# Nanobody mutations against an archaeal glutaredoxin family protein

Target, a glutaredoxin family protein from Archaea: MNVKAYTLSTCIYCMRFKQFMKAQGQEFEYVDVDLLAGDAREAVRRETESICSGCGYPIIVVGDMVIRGFDEPRLREVLGL

Starting nanobody, numbered sequentially along the chain: QVQLQESGGGLVQPGGSLRLSCAASGRISSGNSMSWFRQAPGKEREFVAVADGSSDDTFYADSVQGRFTVSRDDAKNTVYLQMNSLKPEDTAVYYCAISQLVPGGDYRTYWGQGTQVTVSA

Co-folded model of the target and the binder:
């Protein structure tokens, strides 16, 4: 199951999410949106707004499901852990 | 607008200690995060440590866990990095950063100018 997250490089909840995924041995991709600039940053802002309007970080996409923030119980449920 | 000023860098022998400070001024939002990054010559900037402003939570890169301690003084809008048991691999320019929401709902990260830490045998 594909996991992609939109994160901030300095957000502690984003870091805890990354740590959790590594500790569970789960493959995932992420993009630190605060490190993007110019057209790339704007494209990601539009994408994240479309996925989850008004969400705080991290925004975690698992297949077709969106998890708002680092909700560990929900993430375990979705990933079958 | 936010300004960050790092201090405390220098030259130290392996096994030594340094304490970095970073004071933030300007429009500081509550609930910000203050963090340390570093960049060695020819390498990408890498995360070191973060202190969350709305909790007492901290987080460290694996390479510094147990040797470095991050802390905040919210009255002074200042973040500290106590670096113990320094190794030559810790040689880098250390940058302070603050991340916060700004008017308009955008998230901004502001960077200091950096302070050099050199660990030389």
């Amino acid at each position: 199951m594909n996991v992609k997250a939109y994160t901030l490089s300095t957000c502690i909840y984003c870091m805890r999410f990354k740590q959790f995924m590594k500790a569970q041995g789960q493959e995932f991709e992420y993009v630190d949106v605060d490190l993007l600039a110019g057209d790339a940053r704007e494209a990601v802002r539009r994408e994240t707004e479309s996925i989850c309007s008004g969400c705080g970080y991290p925004i975690i996409v698992v297949g077709d499901m969106v998890i708002r923030g680092f909700d560990e119980p929900r993430l375990r449920e979705v990933l079958g852990l | 607008q936010v300004q960050l000023q790092e201090s405390g860098g220098g030259l130290v022998q392996p096994g030594g200690s340094l304490r970095l400070s970073c004071a933030a001024s300007g429009r500081i939002s509550s609930g910000n995060s203050m963090s340390w990054f570093r960049q060695a010559p020819g390498k990408e900037r890498e995360f070191v440590a973060v202190a969350d402003g709305s909790s007492d939570d901290t987080f460290y890169a694996d390479s510094v866990q147990g040797r470095f301690t991050v802390s905040r003084d919210d009255a002074k809008n200042t973040v500290y990095l106590q670096m113990n048991s320094l190794k030559p691999e810790d040689t880098a320019v250390y940058y302070c950063a603050i991340s916060q929401l700004v008017p308009g709902g955008d998230y901004r990260t502001y960077w200091g100018q950096g302070t050099q830490v050199t660990v030389s045998a």

All structures and binding effects here are model predictions, and experiments might show something different.

## S35Q

Predicted affinity fell with S35Q in CDR1. The serine had rested against target T10, whereas the mutant could not be confidently placed on the target. Glutamine may have been too large for the space.

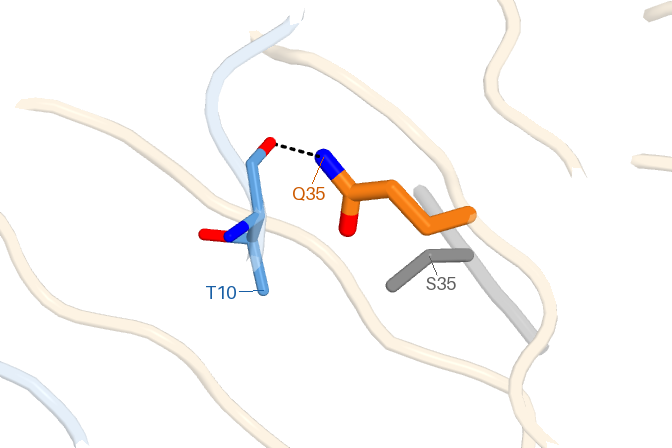
S35Q beside target T10, with the old side chain in gray, the new one in orange and target residues in blue. Only one of the repeated predictions is pictured each time, with dashes for its possible hydrogen bonds; the text follows the consensus of the predictions, so the two can differ.

## S33N

S33N, also in CDR1, left predicted affinity about level. Asparagine reproduced the serine's hydrogen bond to the backbone of target T10, although binder T58 lost its backbone hydrogen bond to target R16. The starting design remained the current lead.

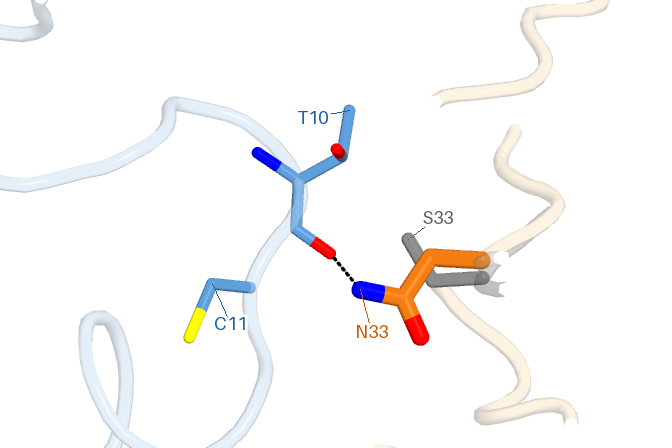
S33N with target T10 and C11.

## D106E

The CDR3 mutation D106E made little difference to predicted affinity and was not kept. The longer acid preserved the salt bridge to target R41 and also lay against that residue. Binder Y107 gained packing on target Y57 but lost its backbone hydrogen bond to R41, so the changes may have canceled out.

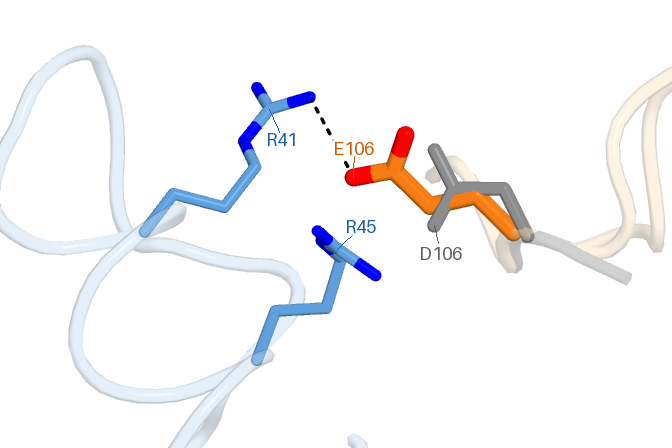
D106E with target R41 and R45.

## S99L

With S99L in CDR3, predicted affinity rose, and this mutant became the current lead. Leucine traded a hydrogen bond to target T10 for packing against L8, T10 and C11, suggesting that this loop suited a nonpolar partner. Binder T109 picked up a hydrogen bond to T10 while S33 lost its own, and binder D106 and Y107 settled against target R45 and Y57, respectively.

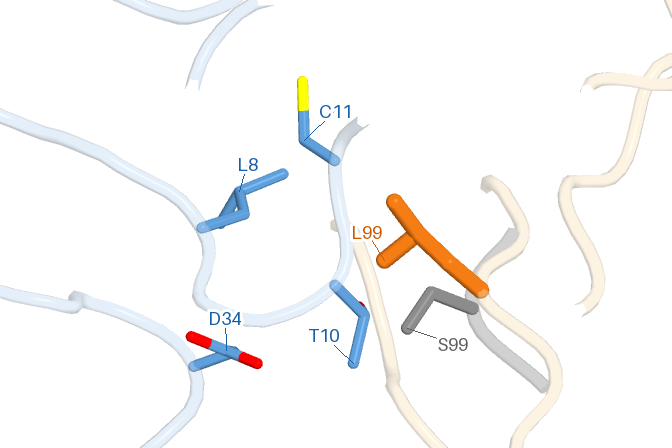
S99L with target L8, T10, C11 and D34.

## V50I/Y107F

Predicted affinity rose sharply for V50I/Y107F, and both mutations were carried forward. In CDR2, V50 had touched target I12 and M15, while isoleucine met T10, C11 and I12. In CDR3, Y107 had packed against target L8 and Y57, with a backbone hydrogen bond to R41. Phenylalanine gave up that bond but added packing against V33, D34 and R41, perhaps because the ring nestled in more easily without a hydroxyl.

Binder D106 lost its salt bridge to target R41, but binder R108 also ceased to sit near that like charge. The gain could not be assigned to either mutation alone.

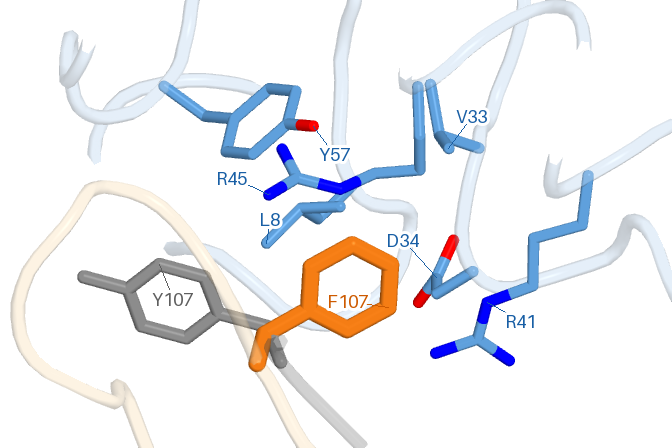
Y107F with target L8, V33, D34, R41, R45 and Y57.

## F107S

F107S caused a large fall in predicted affinity. All of the ring's packing disappeared, leaving a backbone hydrogen bond to target R41. The D106 salt bridge returned, but so did the unfavorable proximity of binder R108 to R41. Serine was probably too small and polar to occupy the site.

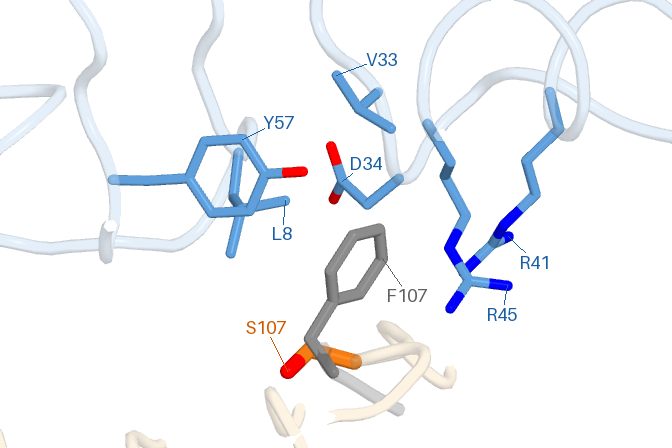
F107S with target L8, V33, D34, R41, R45 and Y57.

## I50L/D57Q

Against the current lead, predicted affinity fell for the CDR2 pair I50L/D57Q. Leucine touched target M15 in place of C11, while keeping T10 and I12. Neutral glutamine reduced the salt bridge with target R16 to a hydrogen bond and no longer packed against I12. Losing the charge pair was a plausible cost, though the leucine's shape could also have contributed.

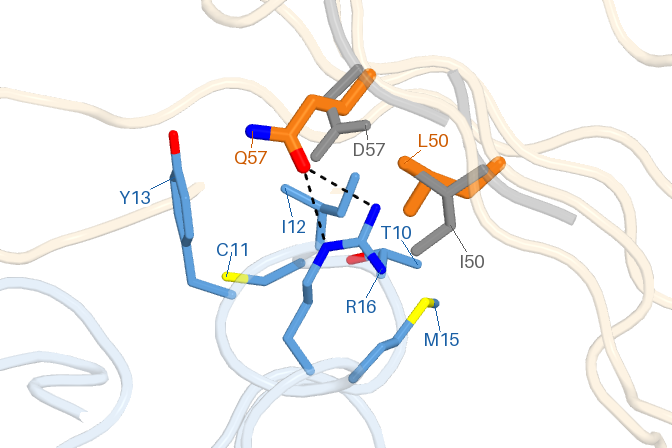
I50L/D57Q with target T10, C11, I12, Y13, M15 and R16.

## G31Y/S55T

G31Y/S55T lowered predicted affinity. Neither glycine nor tyrosine at CDR1 position 31 made a lasting contact with the target, and both serine and threonine at CDR2 position 55 only grazed target Y13. The contacts did not explain the loss.

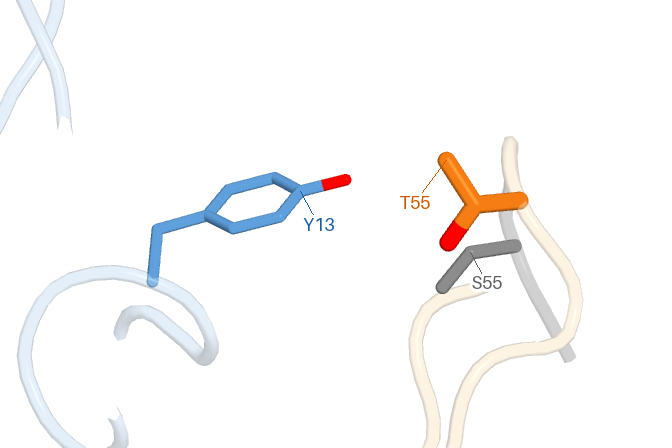
S55T beside target Y13.

## F59S

Predicted affinity fell steeply with F59S in CDR2. The phenylalanine had covered target I12, M15, R16 and Q19 along a helix. Serine kept only the I12 packing and formed a hydrogen bond to Q19, while binder T58 lost its backbone bond to R16. A small polar group was apparently a poor substitute for a broad nonpolar face.

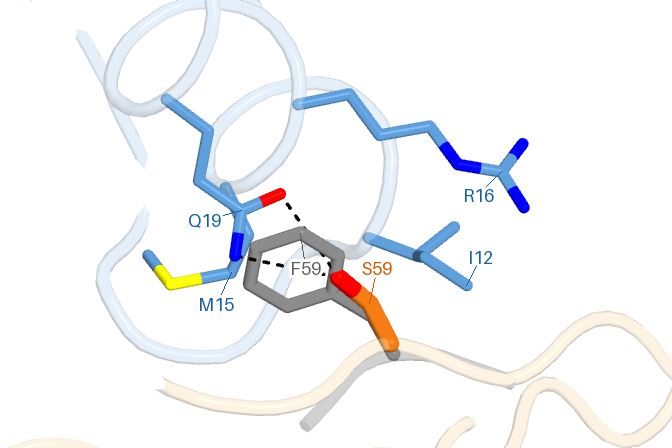
F59S with target I12, M15, R16 and Q19.

## D57P

The D57P mutant showed a fall in predicted affinity. Proline could not form the aspartate's salt bridge to target R16 and only brushed I12. Together with the mutant containing D57Q, this suggested that a negative charge was useful here, although proline may also have constrained the backbone.

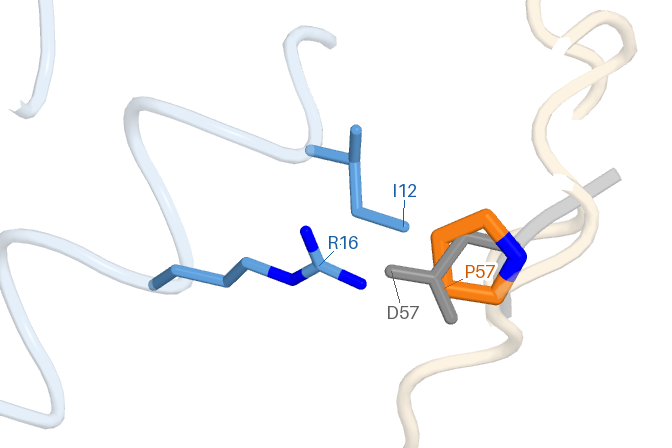
D57P with target I12 and R16.

## S33I

S33I sent predicted affinity far below that of the current lead. The serine by then made only slight contact with target T10, yet the isoleucine mutant yielded no reliable binding arrangement. Since asparagine had been tolerated earlier, branching close to the backbone or the lack of a polar group may have been responsible.

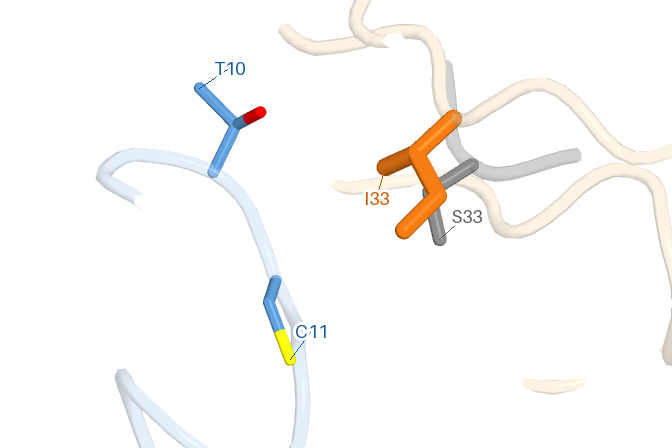
S33I with target T10 and C11.

## F107L

Predicted affinity also fell with F107L, though less than with serine. Leucine kept the packing against target L8 and made a backbone hydrogen bond to R41, but lost the packing against V33, D34, R41 and Y57. A restored salt bridge from binder D106 to R41 did not compensate. The site seemed to call for the breadth of a ring as well as hydrophobicity.

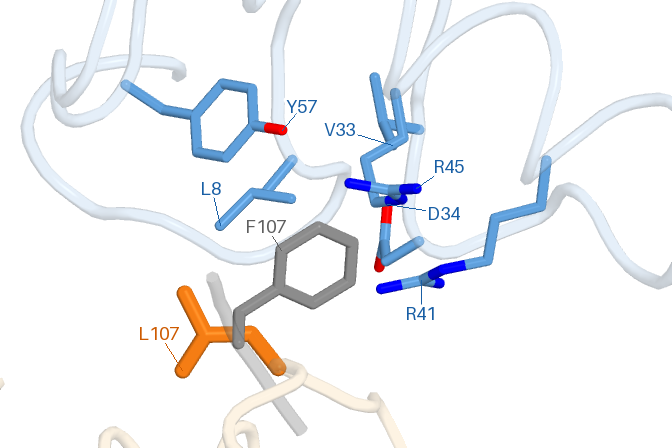
F107L with target L8, V33, D34, R41, R45 and Y57.

## S33Q

S33Q raised predicted affinity and became the current lead. Where serine had skimmed target T10, glutamine packed against I12 and hydrogen-bonded to its backbone, although binder F37 lost contact with target S9. A long, flexible side chain with a polar tip probably reached a partner that the shorter serine and asparagine had not, with a bond that isoleucine's side chain could not make.

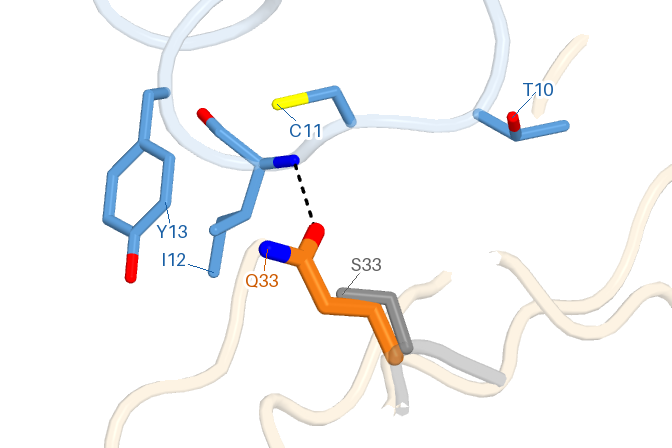
S33Q with target T10, C11, I12 and Y13.

## D52R/F59G

A large fall in predicted affinity followed D52R/F59G in CDR2. Arginine kept the aspartate's contact with target I12 and added packing and a hydrogen bond to Y13. Glycine, however, left only glancing contacts with I12 and M15 where the ring had covered the helix. Given the F59S result, removing the ring was the likelier cause, and the arginine's own effect remained unknown.

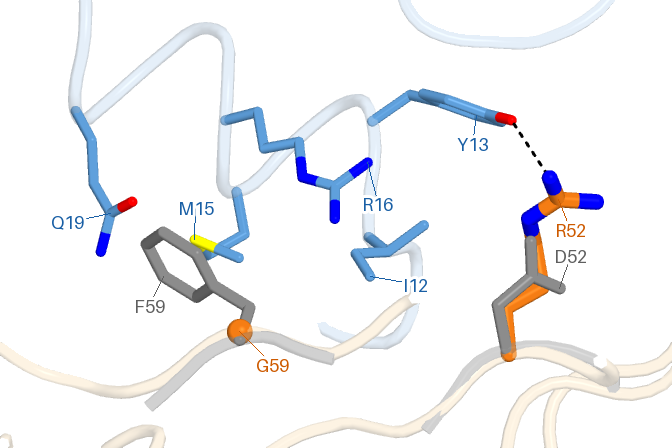
D52R/F59G with target I12, Y13, M15, R16 and Q19.

## L101F/V102L

Predicted affinity rose with L101F/V102L in CDR3, and the pair joined the current lead. L101 had hardly reached target L8, whereas phenylalanine packed against C11 and Y13, a sulfur-containing and an aromatic side chain that both suit a ring. Position 102 had no persistent target contact before or after. The contacts thus pointed to F101, but the mutations were not tested separately.

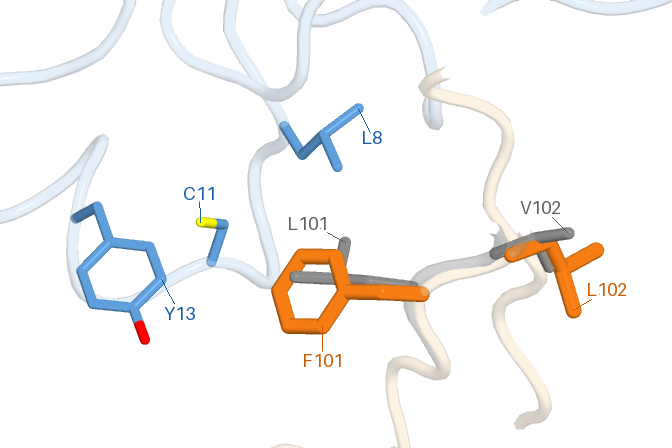
L101F/V102L with target L8, C11 and Y13.

## G104Y

Predicted affinity held roughly steady with G104Y in CDR3, and the current lead stood. Like glycine, tyrosine only brushed target E49 and G54, while binder D52 lost its packing against target I12. The added ring found no substantial surface to cover.

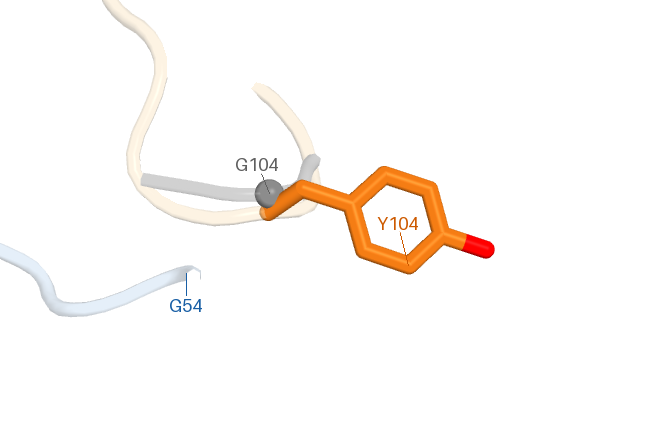
G104Y near target G54.

## G31Y/I50V

G31Y/I50V brought predicted affinity down. Y31 again made no lasting target contact. Valine at position 50 kept target I12 and M15 but lost C11, and binder L99 and T109 no longer packed against target T10, though binder D52 gained a hydrogen bond to target Y13. Looser packing may explain the fall, but G31Y had appeared in another mutant with lower predicted affinity and could share the blame.

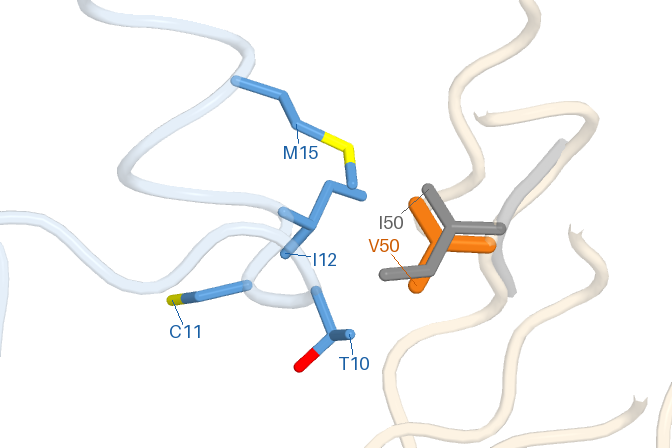
I50V with target T10, C11, I12 and M15.

## The final design

The best design carried S33Q/V50I/S99L/L101F/V102L/Y107F. Its predicted affinity was far above that of the starting nanobody, and its interface was modeled with confidence.

Final sequence: QVQLQESGGGLVQPGGSLRLSCAASGRISSGNQMSWFRQAPGKEREFVAIADGSSDDTFYADSVQGRFTVSRDDAKNTVYLQMNSLKPEDTAVYYCAILQFLPGGDFRTYWGQGTQVTVSA

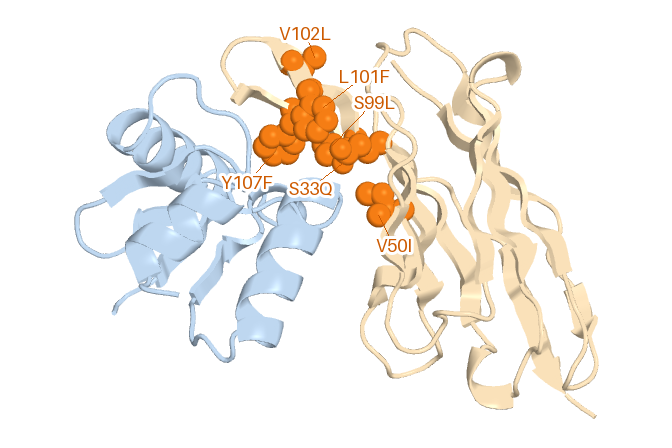
The final complex, with the target in pale blue, the binder in pale orange and side chains that differ from the start as orange spheres.

## What this target wants from a binder

The predictions favored broad nonpolar packing, most clearly from two binder phenylalanines: F59 against target I12, M15, R16 and Q19, and F107 against target L8, V33, D34, R41 and Y57. Around target C11, they favored leucine at binder position 99, along with I50 and F101, although those two were supported only by paired mutations. Framework residues F37 and W111 on target T10, and F47 on M15, completed the packing but were never varied.

The favored polar residues had specific partners: binder Q33 reached the backbone of target I12, and binder D57 paired with target R16. Binder D106 ended in a salt bridge with target R45, but its earlier bridge to R41 appeared dispensable.

The predictions argued against shrinking either ring at binder positions 59 and 107, removing the acid at 57, or placing isoleucine at 33 or glutamine at 35. They gave no support for tyrosine at 31 or 104, where the extra bulk found little or nothing to pack against.